The binder covers a short helix on its target, a Clan AA aspartic protease from Planctomycetota, along with the neighbouring loops and part of a β-strand. The helix presents a mix of charged, polar and hydrophobic side chains, with acidic residues in the loops around it.

Target sequence: MTGSSGMIEGRIDNNVEAFVDLEIQLDDTTHTIAFLVDTGFNGFLSIPFRLVHQLGLPLSDVQQGVTADGRSSFFDTVELTVIWHGNPLTVQAQVLDEPLLGTRLLRGSKIEAAWIQGGMFQIELILDG

The starting binder is an antibody Fv: VH: EVQLVESGGGVVQPGRSLRLSCAASGFTFSGYVMHWVRQAPGKGPEWVAVINGRTNKKHSADSVKGRFTISRDNSFNTLYLQMNSLGPEDTAVYYCAREILEPLTRSQPVEEGFWGQGTLVTVSS VL: QSVLTQPPSVSGAPGQRVTISCTGSSSNIGDDDYVHWYQQLPGRAPKLLIFDDNKRSSGVPDRFSGSKSGTSASLAITGLQTEDEAYYYCQSSNYKLWRQVFGGGTKVTVL

The two are predicted to dock like this:
């Protein structure tokens, strides 16, 4: 392991919640969006309708998901292309109340965090070796 | 400072057309969803139309659908409302309004909605 | 949907509390709807007071507050002052449906 790239830096905010800024590619432009890291969310990403409306994103088909309380429900989705560890990755994002980063995107990652205001937070790819 | 300045209002006969303009300054116009809202004398406001800044996707109220068309020119920071087949019921002050902008990152402040001063359209025989 | 229902007028003495209701239905004030409030002085454009149900616009005193419950919203003014005499309008926004509706307005009179 070389110890280079594969690290995403985030932050612990005033409410002791972990956020990462991710680049979203839209046509020939990019937009940086802050996502709340939520290990109880089992999807890739989510964004709220206000941002779907603001960015002019077309809704995709409804998909079935499991909410944090374990119940099945149906959600509108949008397609997003996110830069994940330097590489574009296209995912179906659920339309929920706020921007979330879920376990399906975190798969294969190690998280380190200091759960205090202004604490360090980072997402590291787990490499073979 | 944020400014929205409407123009193009006036007195017109029923059945005629007008085109309103709204000059925007003090903010990145292309990033905002924009609206036209009108207010008839002695009444509350009525939403007229909306247009997205990135995609130009637009919607209009049923009361004006087919007659009014919202548009924008991001290179000149200008919002437009083309009003055709005007009737007395269209008499109102027409306001250009920018919609609240949800920040993309937590470090950015919420950019609040803002209304211009309005331009009066009077449709009378 | 049509106009949201507001009382045509409310009044109070200086220093008192007044509330303004904004009554809708599940189709125009529901879970996916954001309620905003505006103050309009005679001859001027409406000015934003409260956005997203309960957030005060920049420069608005904390004696103004908003709330949303069920299919209704409310604007409260505490410590009523003579400069608060104006028309107040509620608005409901739905960003999924691109729908905007306003109330008919409430005249606040300071006695």
């Amino acid at each position: 392991m070389t110890g280079s790239s594969g690290m995403i830096e985030g932050r612990i905010d005033n409410n002791v919640e972990a956020f990462v800024d991710l680049e979203i590619q839209l046509d020939d432009t990019t937009h940086t969006i802050a996502f709340l890291v939520d290990t109880g969310f089992n999807g890739f990403l989510s964004i709220p309708f206000r941002l779907v409306h603001q960015l002019g994103l077309p809704l995709s088909d409804v998909q079935q998901g499991v909410t944090a309380d374990g119940r099945s429900s149906f959600f509108d989705t949008v397609e997003l292309t996110v830069i994940w560890h330097g590489n574009p990755l296209t995912v179906q994002a659920q339309v929920l109340d706020e921007p979330l980063l879920g376990t399906r995107l975190l798969r294969g990652s190690k998280i380190e965090a200091a759960w205090i205001q202004g604490g360090m937070f980072q997402i590291e790819l787990i490499l073979d070796g | 400072e944020v400014q929205l300045v409407e123009s193009g209002g006036g007195v017109v006969q029923p059945g005629r057309s007008l085109r309103l303009s709204c000059a925007a300054s003090g903010f990145t116009f292309s990033g905002y969803v924009m609206h036209w809202v009108r207010q008839a004398p002695g009444k509350g406001p009525e939403w007229v139309a909306v247009i997205n800044g990135r995609t130009n996707k637009k919607h209009s109220a049923d009361s004006v659908k087919g007659r009014f068309t919202i548009s924008r020119d991001n290179s000149f920071n200008t919002l437009y409302l083309q009003m055709n087949s005007l009737g007395p019921e269209d008499t109102a002050v027409y306001y250009c309004a920018r919609e609240i902008l949800e920040p993309l990152t937590r470090s950015q402040p919420v950019e609040e909605g803002f209304w211009g001063q309005g331009t009066l359209v009077t449709v009378s025989s | 949907q049509s106009v949201l229902t507001q009382p045509p007028s409310v009044s109070g003495a200086p220093g008192q509390r007044v509330t303004i209701s904004c009554t809708g239905s599940s189709s125009n004030i529901g879970d996916d709807d954001y309620v905003h409030w505006y103050q309009q002085l005679p001859g001027r454009a409406p000015k934003l007071l409260i956005f997203d149900d309960n957030k005060r616009s920049s420069g608005v005193p904390d004696r103004f507050s908003g709330s949303k419950s069920g299919t209704s919203a409310s604007l409260a003014i505490t410590g009523l002052q003579t400069e608060d005499e104006a028309y107040y309008y509620c608005q409901s926004s739905n960003y999924k449906l691109w729908r905007q509706v306003f109330g008919g307005g409430t005249k606040v009179t300071v006695l």

All structures here come from a model, and the effects on binding are computed from those structures rather than measured. Binder residues carry the prefix HC or LC for the heavy or light chain, and bare residue names belong to the target. Numbering is sequential along each chain.

The first step pairs HC E102→Q in CDR-H3 with LC K96→R in CDR-L3. The glutamate forms a salt bridge with R50, touches L51 and hydrogen-bonds to Q54 through its backbone, while the lysine lies against F49 and pairs with D76. The combination is predicted to be beneficial and becomes the parent, the design on which further mutations are made. HC Q102 trades the salt bridge for packing against R50 and keeps the backbone bond, and LC R96 retains both of the lysine's partners. HC L104 takes over the L51 contact, HC R54 gains a bond to the G56 backbone, and HC I100 leaves R50. Either mutation could account for the gain.

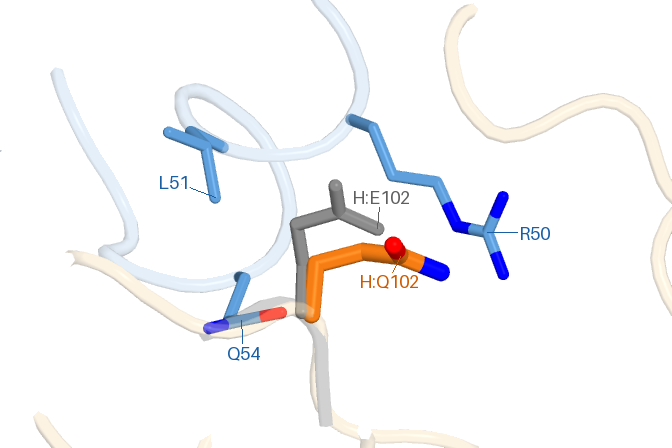
HC E102→Q, with the old side chain in gray, the new one in orange, and target R50, L51 and Q54 in blue. In every panel, a dashed line is a polar contact in that particular model; some don't hold up in repeat predictions, and the text doesn't count them.

Next come LC D52→N and LC R96→T. The CDR-L2 aspartate pairs with R50, and the arginine holds F49 and D76. The predicted effect is strongly deleterious, so the parent stays. The antibody can no longer be placed reliably on the target. Removing the charges behind two salt bridges is a plausible cause, though their shares cannot be separated.

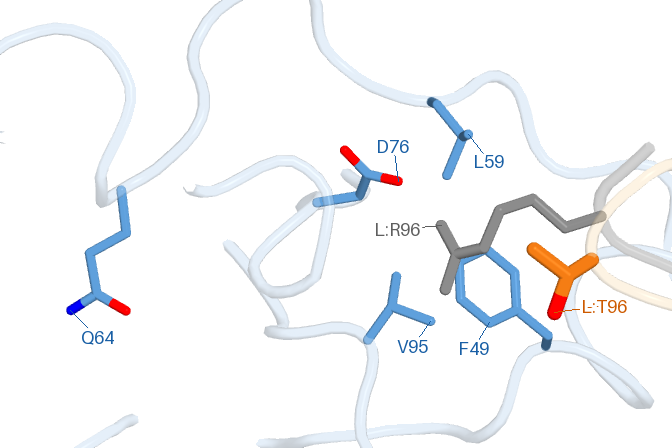
LC R96→T, shown with target F49, L59, Q64, D76 and V95.

HC T105→L alters a CDR-H3 residue resting on T32 in the strand, while LC R96→V replaces the partner of F49 and D76. Together they are predicted to be highly deleterious and are dropped. No trustworthy pose emerges. Valine cannot pair with D76, and leucine may be too bulky beside the strand.

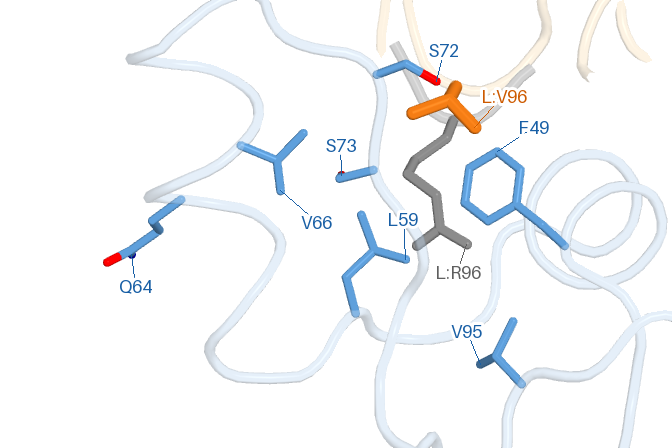
LC R96→V, with target residues including F49, L59, Q64 and V66.

HC L101→P changes a CDR-H3 residue that leans on Q54. This is predicted to be beneficial, and the proline is carried forward. It still touches Q54, while its neighbours gain contacts: HC E99 forms a salt bridge with R50, the HC I100 backbone bonds to R50, and HC Q102 reaches L51. Hydrogen bonds from HC N52 to the Q54 backbone and from LC Y95 to R50 are lost. Proline restricts the backbone, and probably favors a loop shape that fits the helix.

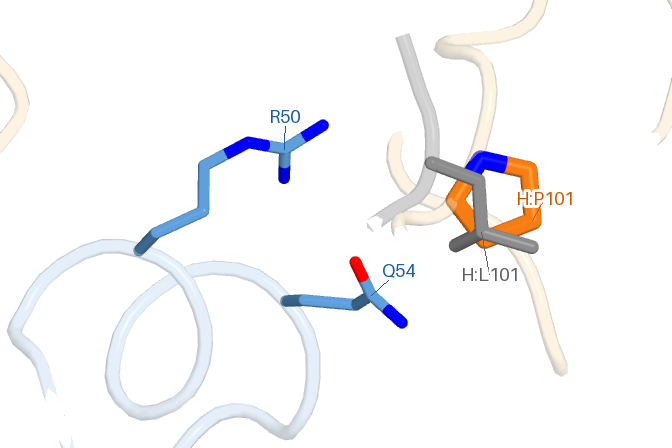
HC L101→P beside target R50 and Q54.

The following step combines LC D52→S and LC R96→N, at the residues paired with R50 and D76 respectively. It is predicted to be severely deleterious, and the parent is retained. The modelled pose is too uncertain to read contacts from, but neither neutral side chain can supply a salt bridge, again suggesting that at least one of these charges matters.

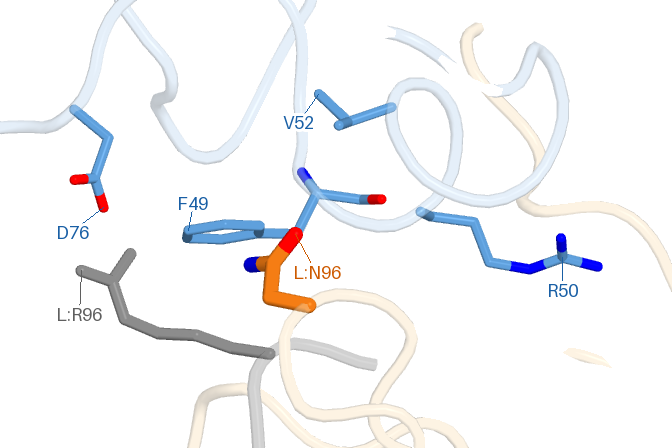
LC R96→N laid onto the earlier design's pose, with target F49, R50, V52 and D76.

LC Y95→N replaces a CDR-L3 ring lying against R50 and H53. The prediction is strongly deleterious, so the tyrosine remains. Asparagine touches H53 and hydrogen-bonds to it, but no longer reaches R50. HC E99 and HC I100 also lose their bonds to R50, and HC P101 comes off Q54. The ring may hold R50 where the heavy chain can engage it.

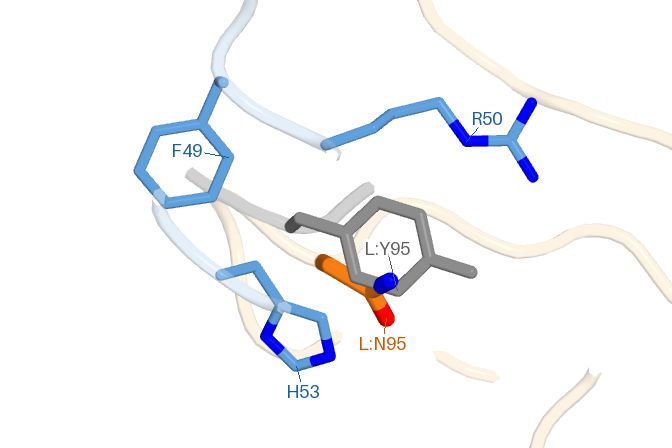
LC Y95→N with target F49, R50 and H53.

HC N52→Q is tried with LC D53→N. The CDR-H2 asparagine bonds to the H53 backbone, whereas the CDR-L2 aspartate has no persistent partner on the target. The pair is predicted to be beneficial and becomes the parent. HC Q52 bonds to the backbones of both H53 and Q54 and rests against G56, and LC Y95 regains its hydrogen bond to R50. LC N53 stays out of contact. Glutamine's extra reach at the end of the helix is an attractive explanation, but neither mutation is tested alone.

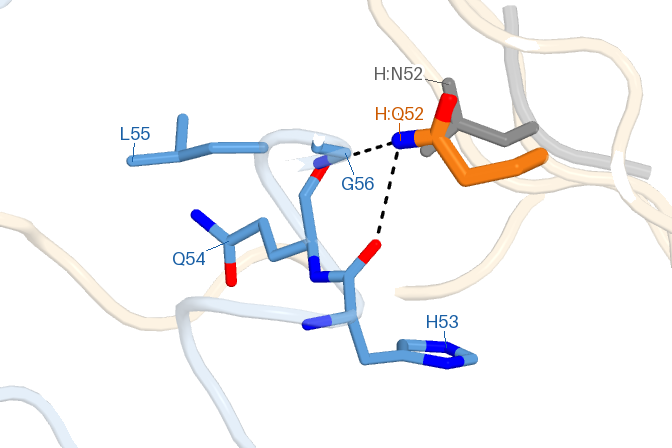
HC N52→Q with target H53, Q54, L55 and G56.

HC P101→T replaces the proline on Q54, and LC D32→G removes a CDR-L1 carboxylate that sits near the likewise negative D97. This step is predicted to be deleterious and is not kept. Threonine still touches Q54 and LC Y95 gains a backbone bond to H53, but HC V33 leaves H53, and R50 loses both its salt bridge to HC E99 and its contact with LC Y34. Both mutations add backbone freedom, which may cost more than relieving the repulsion gains.

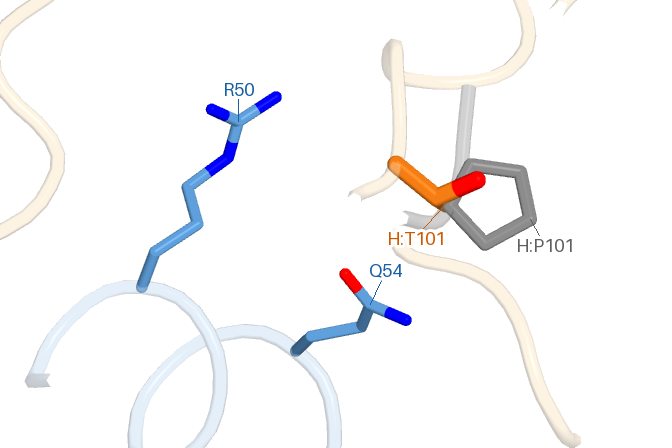
HC P101→T beside target R50 and Q54.

LC S57→A changes a CDR-L2 serine with no lasting target contact. It is predicted to be neutral, leaving the parent in place. Alanine makes no contact either, so the hydroxyl seems to matter little to the interface.

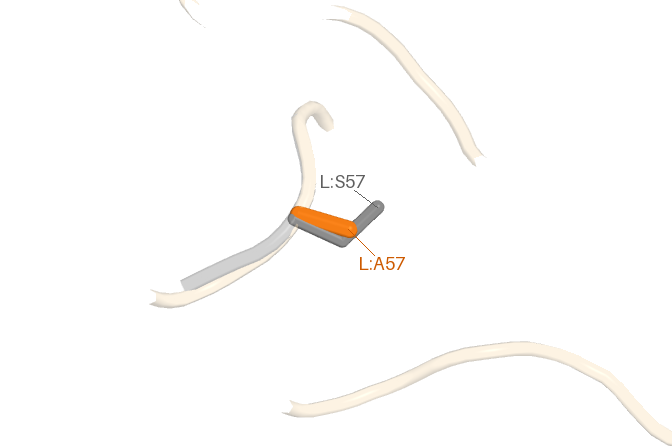
LC S57→A, with no target residue near enough to draw.

HC G31→S in CDR-H1 comes with HC N56→G in CDR-H2, and neither original residue steadily engages the target. The predicted effect is neutral, and the parent is unchanged. Both replacements also stay clear of the target, although a pair could conceal opposing effects.

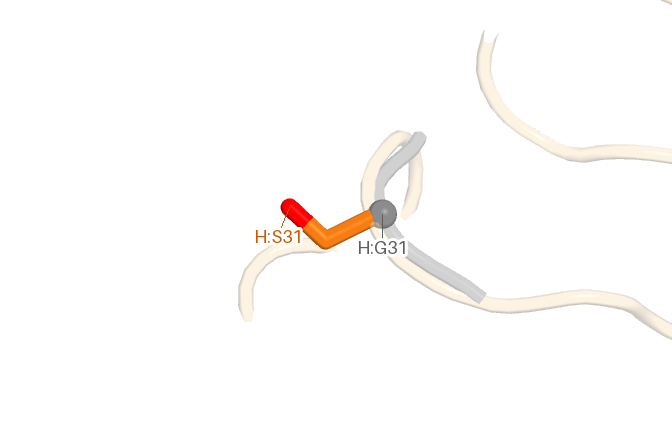
HC G31→S in the double mutant, with no target residue in drawing range.

HC G31→S is then made alone, at the same non-contacting glycine. It too is predicted to be neutral and is set aside. The serine finds no partner, and there appears to be room for it.

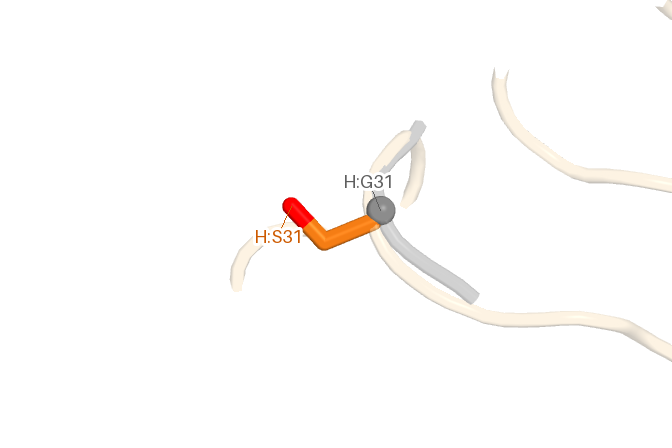
HC G31→S alone, with no target residue close enough to show.

HC N56→G by itself removes the asparagine side chain, which lies outside the contact surface. The prediction is again neutral, and the parent stays. Glycine adds no contact, and the two single mutants argue against hidden compensation in the pair.

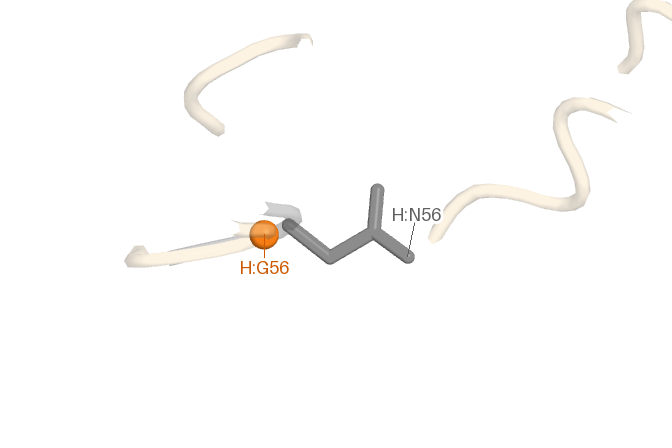
HC N56→G, with no target residue near enough to appear.

HC E99→R reverses the charge of a CDR-H3 residue that pairs with R50 and both touches and hydrogen-bonds to H53. It is predicted to be highly deleterious and is discarded. No dependable pose is found, probably because a positive charge beside R50 turns attraction into repulsion.

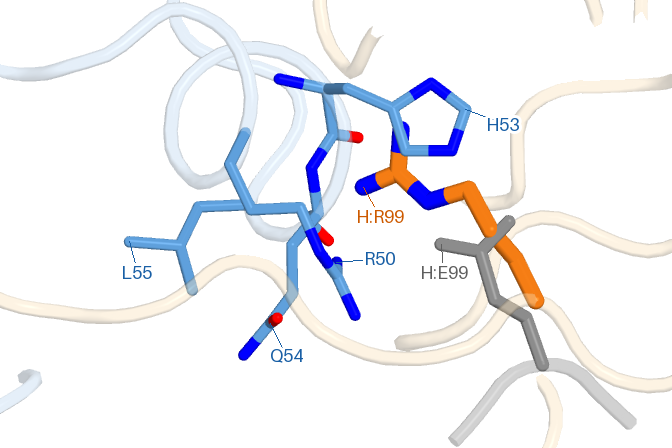
HC E99→R laid onto the earlier design's pose, with target R50, H53, Q54 and L55.

HC L104→I alters a residue that spans I33 in the strand and L51 in the helix, while its backbone bonds to that of A34. The mutation is predicted to be strongly deleterious, so leucine is kept. Isoleucine preserves the backbone bond but lies on T32 and I33, abandoning L51. LC Y95 gains a backbone bond to H53, yet HC E99 loses R50, HC P101 loses Q54 and HC T105 loses D21. Branching nearer the backbone may spoil the fit between strand and helix and displace the loop.

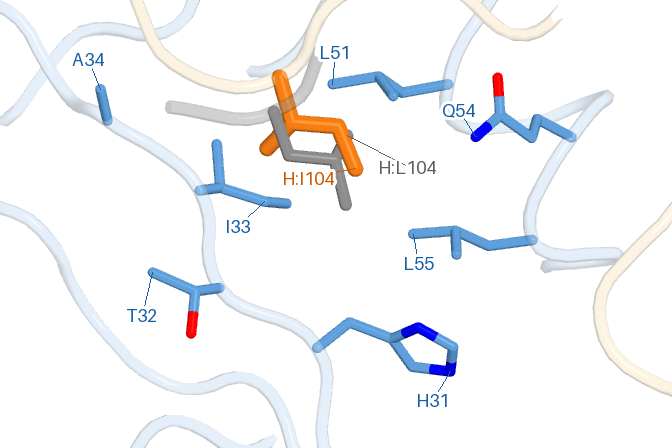
HC L104→I, with target residues including T32, I33, A34 and L51.

HC R54→S is combined with HC L104→R. The CDR-H2 arginine touches L26, pairs with D27 and bonds to the L55 and G56 backbones, and the leucine sits against I33 and L51. The step is predicted to be severely deleterious and is rejected. The complex cannot be modelled with confidence. Serine lacks arginine's reach and charge, and the new arginine would put a charge in a hydrophobic site, so either could be responsible.

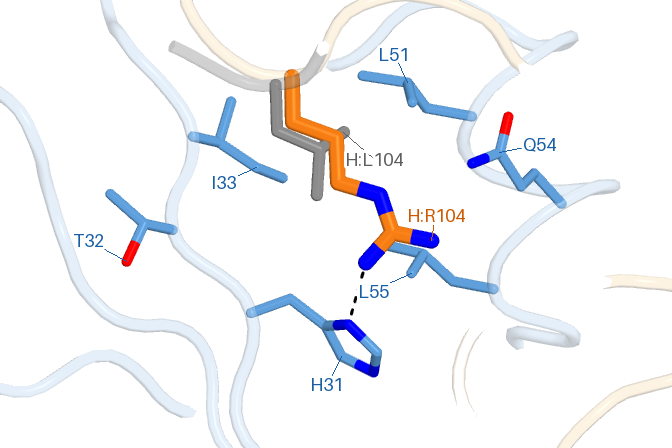
HC L104→R, with target residues including T32, I33, L51 and L55.

The best design carries HC N52→Q, HC L101→P, HC E102→Q, LC D53→N and LC K96→R. Together these are predicted to be strongly beneficial relative to the start, and the interface is modelled with confidence.

Final sequence: VH: EVQLVESGGGVVQPGRSLRLSCAASGFTFSGYVMHWVRQAPGKGPEWVAVIQGRTNKKHSADSVKGRFTISRDNSFNTLYLQMNSLGPEDTAVYYCAREIPQPLTRSQPVEEGFWGQGTLVTVSS VL: QSVLTQPPSVSGAPGQRVTISCTGSSSNIGDDDYVHWYQQLPGRAPKLLIFDNNKRSSGVPDRFSGSKSGTSASLAITGLQTEDEAYYYCQSSNYRLWRQVFGGGTKVTVL

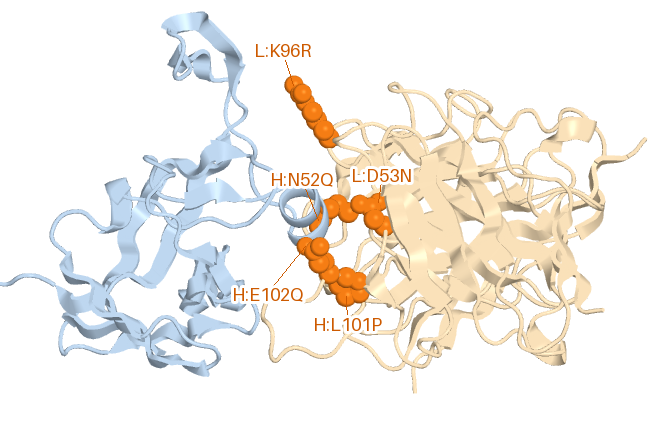
The whole final complex, with the target pale blue, the binder pale orange and side chains that differ from the start as orange spheres.

The predictions favor a binder that surrounds R50 and H53, with acidic side chains at HC 99 and probably LC 52, and an aromatic ring at LC 95. In CDR-H3 they favor proline at HC 101, and leucine at HC 104 to span I33 and L51. Evidence from paired mutations also supports a long, positive side chain at LC 96 for F49 and D76, arginine at HC 54 for D27, and glutamines at HC 52 and HC 102 along the helix. The things to avoid are a positive charge at HC 99, neutralizing both light-chain salt bridges, a small polar residue at LC 95, β-branching at HC 104, and probably looser contacting loops. Small changes outside the contact surface, at HC 31, HC 56 and LC 57, are predicted to make little difference.